Researcher: The target is dihydrofolate reductase from Eubacteriales: MLSIIVAIAKNNVIGNDNKLIWHISEDLKRFKEITSGKTIVMGRKTFESLPGVLPNRKHIILTRDKNFKVNSECVEIIYDFDELLNKYKNSDDEVFIIGGGEIYKQLLPYSNKLYLTKINKDFDGDTYFPQINYNDFKIDYESDVITDEKSGLEYKFINLSRLS

The starting nanobody, numbered sequentially like the target, is: QVQLVESGGGLVQAGGSLRLSCAASGRDAGNVAMAWFRQAPGKEREFVAAVTVYGSTNYADSVKGRFTISRDNAKNTVFLQMNSLKPEDTAVYYCAANKWFGLGRDEDFYDYWGQGTQVTVSS

Predicted complex (target, then binder):
Amino acid sequence: MLSIIVAIAKNNVIGNDNKLIWHISEDLKRFKEITSGKTIVMGRKTFESLPGVLPNRKHIILTRDKNFKVNSECVEIIYDFDELLNKYKNSDDEVFIIGGGEIYKQLLPYSNKLYLTKINKDFDGDTYFPQINYNDFKIDYESDVITDEKSGLEYKFINLSRLS
Amino acid sequence: QVQLVESGGGLVQAGGSLRLSCAASGRDAGNVAMAWFRQAPGKEREFVAAVTVYGSTNYADSVKGRFTISRDNAKNTVFLQMNSLKPEDTAVYYCAANKWFGLGRDEDFYDYWGQGTQVTVSS
Repeated sequence: MLSIIVAIAKNNVIGNDNKLIWHISEDLKRFKEITSGKTIVMGRKTFESLPGVLPNRKHIILTRDKNFKVNSECVEIIYDFDELLNKYKNSDDEVFIIGGGEIYKQLLPYSNKLYLTKINKDFDGDTYFPQINYNDFKIDYESDVITDEKSGLEYKFINLSRLS
Repeated sequence: QVQLVESGGGLVQAGGSLRLSCAASGRDAGNVAMAWFRQAPGKEREFVAAVTVYGSTNYADSVKGRFTISRDNAKNTVFLQMNSLKPEDTAVYYCAANKWFGLGRDEDFYDYWGQGTQVTVSS
């Protein structure tokens, strides 16, 4: 089954030039805990912006570029969107979409769970998360507002499950 | 776990060039983003440049067009080519690494640090 994990600014920004534009240590901890031992799905530019392969995770890169290759046992490349859906949409394994913006847009309609970090501040950016129709989801968990000590940013965690 | 060793610092005339190296070793050395930071006397440490294993880069505006970051993945070594050096480039230059954020500019993204190498640009 497909899940999304994403941090979203108040104005729906999720990135700028494929780079992180905020640092919230509890959000990184949440990402690590939720995706540990799982499969993560991303576009090519998101993969190339990672430091390297992330520990203890299988990486799936979705790209139409048939010449793109990565020599790593923990990386699989899928060249066809329908191939990804056929393999993972109805799988018992939870697979996490981690971006970028085009991948989120394409896979949001097929995602059963959303793991959101909502940051209560507008940011300048070039990449946006698609609008969520909240009527399609129920809230499984919603944290209190949390203040990040270093940055002073206020945020909350919200987990959603698709109703149908 | 990553250990970082910088080299190549020194004294150079304004307008000159210098090349810094940072060798990474340890279990995770092949899977870290690497960055350069610098700290001038009496100033806060500031971001200079970063590079991922896959070659994506990020530069501070103050060094764009003058500095080039690169890496040799076979040796787990990152280089900073510094051209058109100015007296305001005088600082201790630190190599840093992280396993989770590819191109972060905030020093708190980086878990591993070298001891630093001095660069002095004479006017």

Modeller: All structures and outcomes here are computed, with each mutation's effect inferred from modelling rather than measured.

Researcher: What does p.Asn98Ser do? This CDR3 asparagine only grazes the target's Pro51.

Modeller: It is predicted to bind better and becomes the working design. Serine grazes the same proline, so the contacts don't explain the gain.

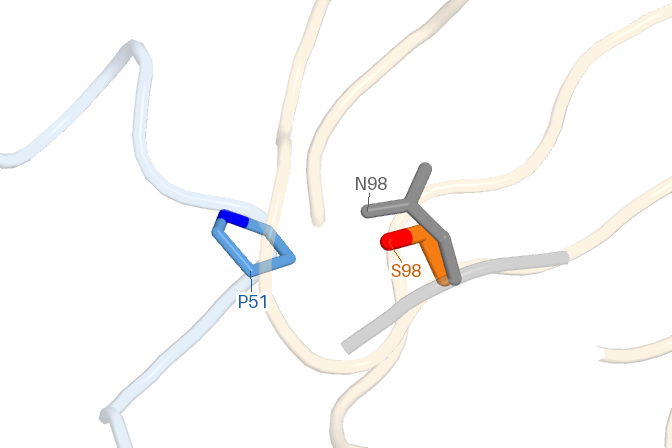
The p.Asn98Ser mutation beside target Pro51, with the old side chain gray, the new orange and target residues blue. Only one of the repeated predictions is pictured each time, with dashes for its possible hydrogen bonds; the text follows the consensus of the predictions, so the two can differ.

Researcher: And p.Tyr54Gly/p.Ser98Arg? CDR2's Tyr54 rests against target Phe47, Glu48, Gly52 and Val70, while Ser98 skims Pro51.

Modeller: It ranks far worse, with no reliable pose. Losing the ring's packing or crowding in an arginine could each be responsible.

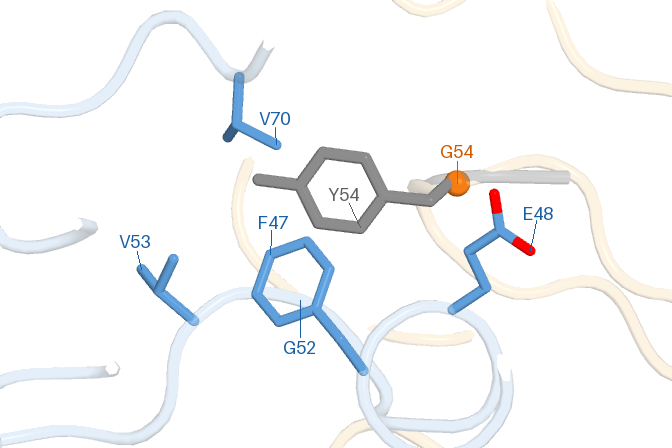
The p.Tyr54Gly mutation, overlaid on the earlier pose, near target Phe47, Glu48, Gly52 and Val70.

Researcher: What about p.Val32Met/p.Leu103Tyr? CDR1's Val32 hardly reaches target Pro51, and CDR3's Leu103 lies against target Lys19.

Modeller: The pair is a poorer predicted binder. Methionine stays peripheral, while tyrosine keeps Lys19, adds target Ser49 and hydrogen-bonds to target Asn18's backbone. The added contacts leave the decline unexplained.

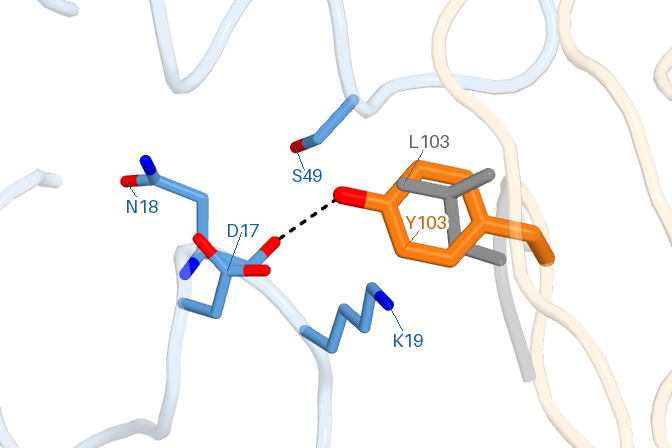
The p.Leu103Tyr mutation near target Asn18, Lys19 and Ser49.

Researcher: Take p.Thr52Asp/p.Ser56Thr in CDR2. Thr52 hydrogen-bonds to target Glu48's backbone and packs against Ser49, Leu50 and Pro51. Ser56 brushes Glu48 and Ser49.

Modeller: It is far less likely to bind, by the model, and has no dependable pose. Aspartate probably can't replace the hydroxyl as a hydrogen-bond donor and may repel Glu48, though Thr56 could contribute.

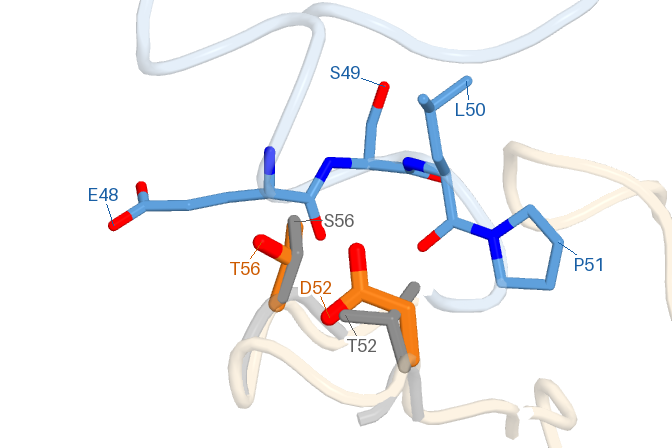
The p.Thr52Asp/p.Ser56Thr mutations, overlaid on the earlier pose, near target Glu48 through Pro51.

Researcher: How does p.Val53Ile/p.Tyr54Ile fare? The binder's Val53 touches target Pro51 and Gly52, with a backbone-to-backbone hydrogen bond to Pro51. Tyr54 still covers the Phe47 patch.

Modeller: It is predicted to bind worse. Ile53 keeps that bond but stops packing against Pro51, and Ile54 retains only Phe47 and Glu48. CDR3 gains hydrogen bonds to target Ser49 and His23, but binder Thr52 loses its bond to Glu48, suggesting that CDR2 sits less snugly.

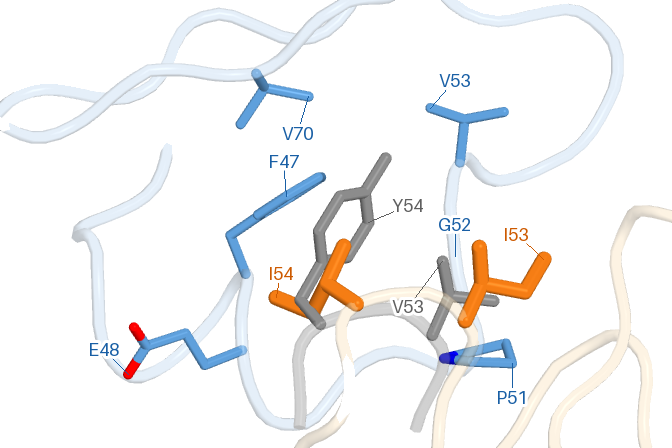
The p.Val53Ile/p.Tyr54Ile mutations near target Phe47, Glu48, Pro51 and Gly52.

Researcher: And p.Val53Pro/p.Thr57Pro? Our Val53 has that bond to target Pro51, and Thr57 just brushes target Lys19.

Modeller: This ranks far worse and cannot be placed with confidence. Proline lacks an amide hydrogen and restricts the backbone, so either mutation could disrupt CDR2.

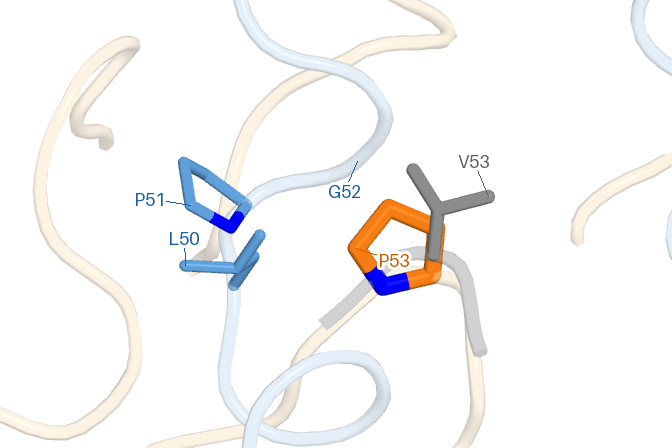
The p.Val53Pro mutation beside target Leu50, Pro51 and Gly52.

Researcher: What of p.Asp106Asn/p.Phe109Ser in CDR3? Asp106 forms a salt bridge with target Lys150, and Phe109 leans on target His23.

Modeller: The pair is predicted to strengthen binding and is carried forward. Ser109 hydrogen-bonds to His23, which binder Asn106 and Asp108 now both touch. Tyr54 also gains a bond to target Val53's backbone. Polar partners may suit the histidine, though neither mutation can be credited alone.

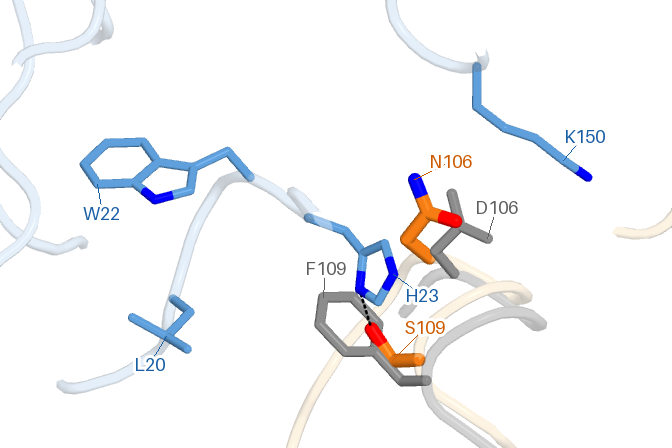
The p.Asp106Asn/p.Phe109Ser mutations near target His23 and Lys150.

Researcher: What happens with p.Gly102Tyr? This CDR3 glycine lightly touches target Ser49, Leu50 and Pro51.

Modeller: It is a much poorer predicted binder. The ring packs against target Lys19, Ser49 and Leu50, but binder Tyr54 and Ser56 lose their hydrogen bonds to the target's backbone. The extra bulk may push CDR2 out of position.

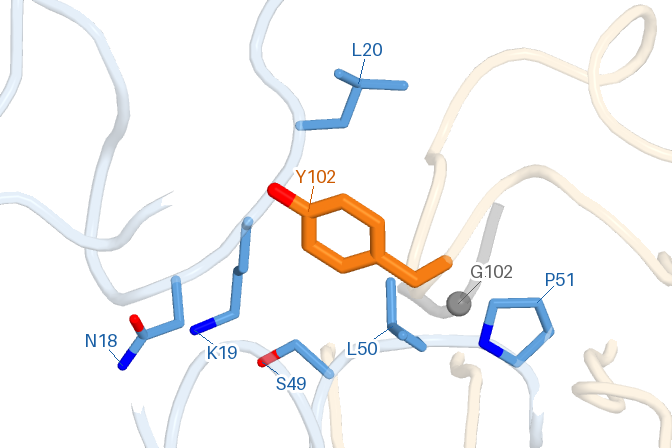
The p.Gly102Tyr mutation near target Lys19, Ser49 and Leu50.

Researcher: And p.Tyr54Lys? The tyrosine now contacts target Phe47, Glu48 and Gly52, besides bonding to target Val53's backbone.

Modeller: It is predicted to bind far worse. Lysine keeps only Phe47 and Glu48, and binder Asn31 stops packing against target Val53. A positive charge near Glu48 apparently cannot make up for the lost ring and hydrogen bond.

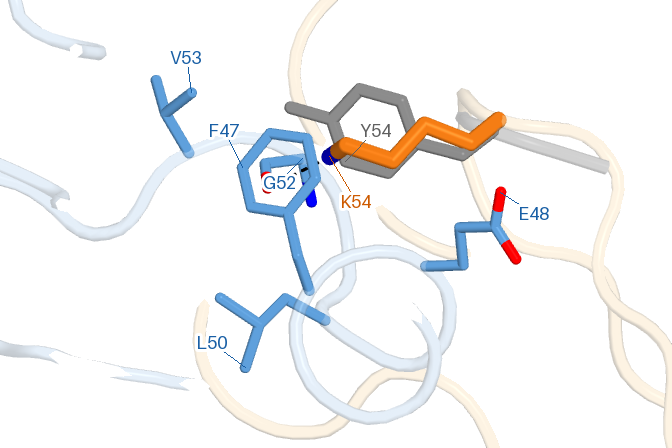
The p.Tyr54Lys mutation near target Phe47, Glu48, Gly52 and Val53.

Researcher: Consider p.Lys99Arg/p.Leu103Glu in CDR3. Lys99 skims target Pro51 and Leu54, and Leu103 rests on target Lys19.

Modeller: The pair ranks far worse, without a credible pose. Glutamate might pack poorly along the lysine's hydrocarbon stem, but this step cannot separate the mutations.

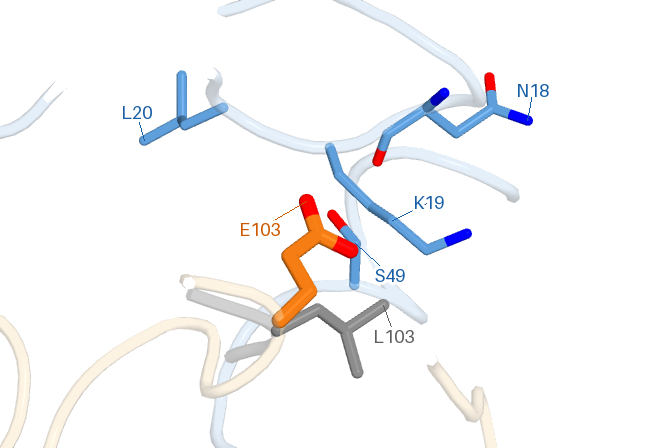
The p.Leu103Glu mutation, overlaid on the earlier pose, near target Lys19 and Ser49.

Researcher: What about p.Asn31Asp/p.Tyr54Gly? CDR1's Asn31 touches target Gly52 and Val53. Both it and Tyr54, on the Phe47 patch, bond to that valine's backbone.

Modeller: By the model, it is much less likely to bind. Asp31 keeps the bond without the packing, Gly54 scarcely reaches target Glu48, and binder Asp108 leaves target His23. Emptying the patch is a plausible cause, though Asp31 may share the blame.

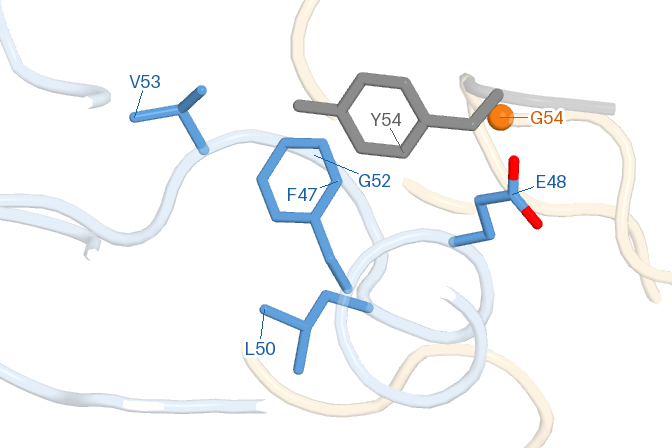
The p.Tyr54Gly mutation near target Phe47, Glu48, Gly52 and Val53.

Researcher: And p.Tyr54Phe, which removes just the hydroxyl from the residue bonded to target Val53?

Modeller: It is predicted to weaken binding. The ring still meets target Phe47, Glu48 and Gly52, but the hydrogen bond is gone, suggesting that a polar tip is useful here.

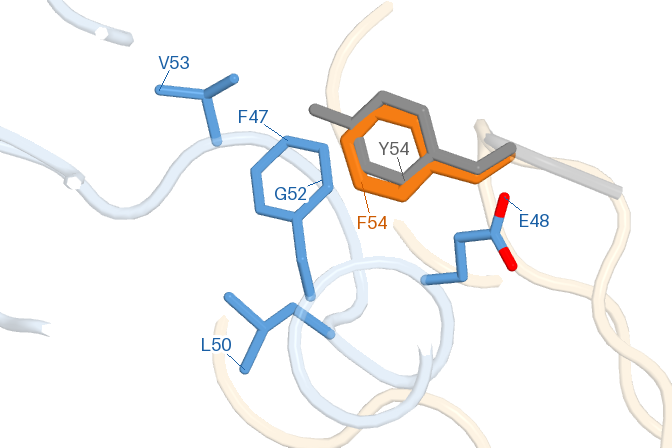
The p.Tyr54Phe mutation near target Phe47, Glu48, Gly52 and Val53.

Researcher: How about p.Val53Ile/p.Asn58Gln? Our Val53 sits on target Pro51 and Gly52, and CDR2's Asn58 touches target Lys19.

Modeller: It ranks worse. Gln58 keeps Lys19, but Ile53 loses both packing and backbone bonding with Pro51, and Tyr54 loses its hydrogen bond. Isoleucine may be too large here, although it never appears alone.

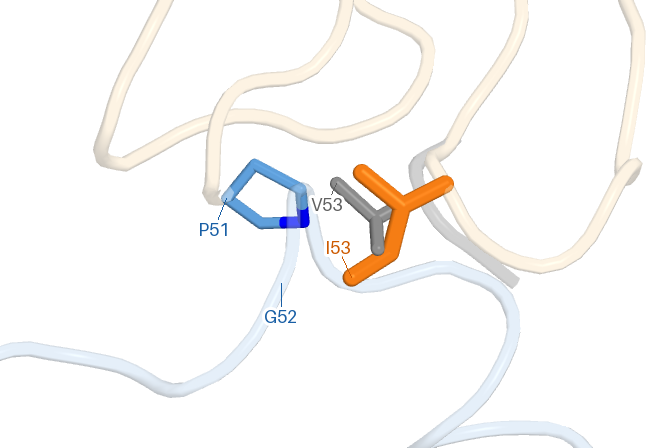
The p.Val53Ile mutation beside target Pro51 and Gly52.

Researcher: What does p.Ser109Arg do? The serine hydrogen-bonds to target His23.

Modeller: It is a poorer predicted binder. Arginine packs against target Leu20 and His23 and bonds to Trp22's backbone. However, the bond to His23 disappears, along with binder Asp108's packing there and Tyr54's hydrogen bond. A small side chain seems to fit better.

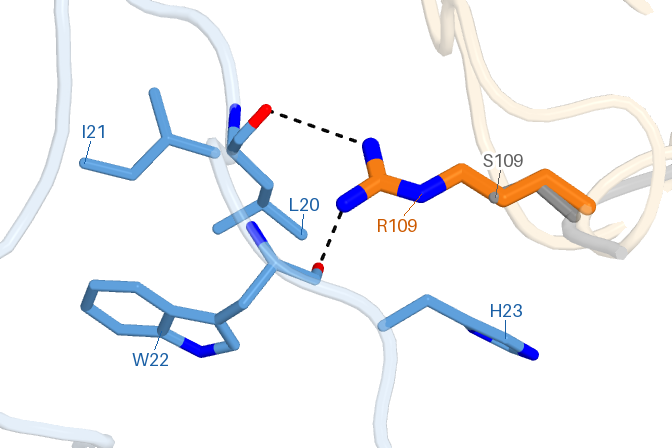
The p.Ser109Arg mutation near target Leu20, Trp22 and His23.

Researcher: And p.Tyr54Arg/p.Lys99Arg? Tyr54 spans target Phe47, Glu48, Gly52 and Val53, while Lys99 only grazes target Pro51 and Leu54.

Modeller: This is predicted to bind better and becomes the working design. Arg54 keeps Phe47 and Glu48 and reaches target Phe68. It gives up the bond to target Val53's backbone, but Arg99 makes one there and packs against target Pro55. The arginines may complement each other, though their shares are unknown. Arg99's presence also points toward Glu103 as the trouble in their earlier pairing.

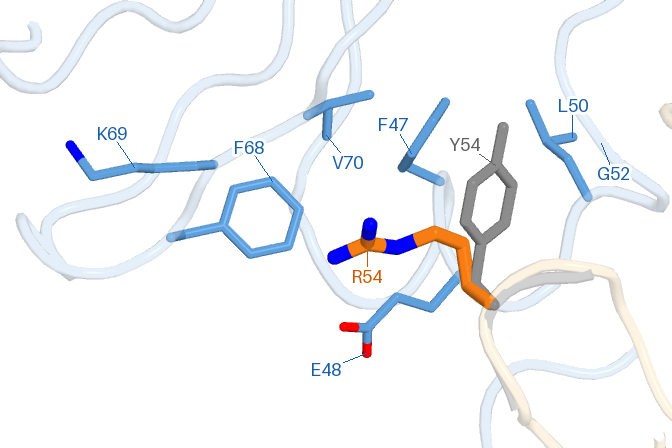
The p.Tyr54Arg mutation near target Phe47, Glu48 and Phe68.

Researcher: What about p.Arg54Lys, with the arginine lying against target Phe47, Glu48 and Phe68?

Modeller: It ranks worse, so arginine stays. Lysine has the same charge but misses Phe68, which suggests that arginine's reach and flat, polar guanidinium group matter.

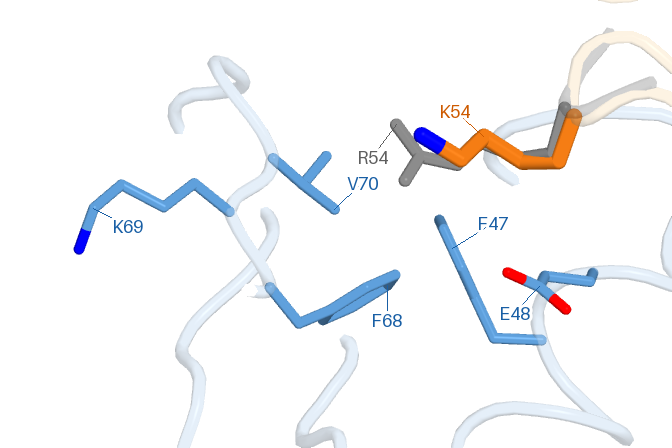
The p.Arg54Lys mutation near target Phe47, Glu48 and Phe68.

Researcher: Which design comes out best overall?

Modeller: The one carrying p.Tyr54Arg/p.Asn98Ser/p.Lys99Arg/p.Asp106Asn/p.Phe109Ser. It is predicted to bind far better than the start, with a confidently modelled interface: QVQLVESGGGLVQAGGSLRLSCAASGRDAGNVAMAWFRQAPGKEREFVAAVTVRGSTNYADSVKGRFTISRDNAKNTVFLQMNSLKPEDTAVYYCAASRWFGLGRNEDSYDYWGQGTQVTVSS

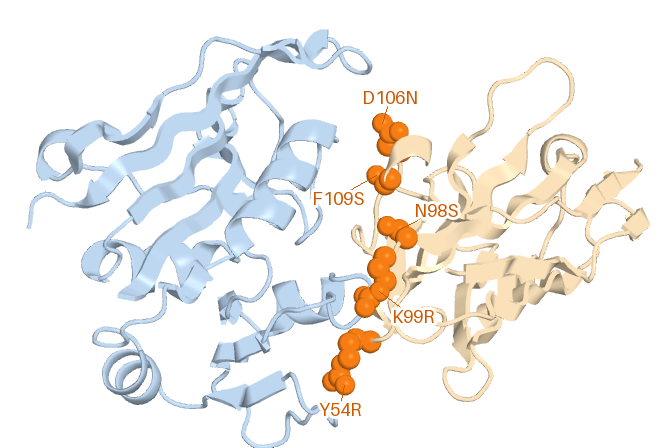
The final complex, with the target pale blue, the binder pale orange and the changed side chains as orange spheres.

Researcher: So what does this target want from a binder?

Modeller: The predictions favor hydrogen bonds to the target's backbone from Glu48 to Val53. Binder Thr52 and Ser56 bond to Glu48, binder Val53 to Pro51, and binder Asn31 and Arg99 to target Val53. Binder position 54 favors a large side chain with a flat group and polar tip: tyrosine, or arginine alongside Arg99.

In CDR3, Trp100 packs against target Leu28, Phe31, Lys32, Leu54, Pro55 and Arg57, and Phe101 against Leu20, His23 and Leu28, though neither is varied. Leu103 rests on target Lys19, Asp108 pairs with target Lys150, and small polar residues at binder positions 106 and 109 suit target His23.

The predictions disfavor bulk at binder position 102, arginine at 109, and lysine or phenylalanine at 54. Paired mutations also caution against glycine at 54, isoleucine at 53, prolines in CDR2 and acids at 52 or 103. Extra contacts tend not to pay when they cost existing hydrogen bonds.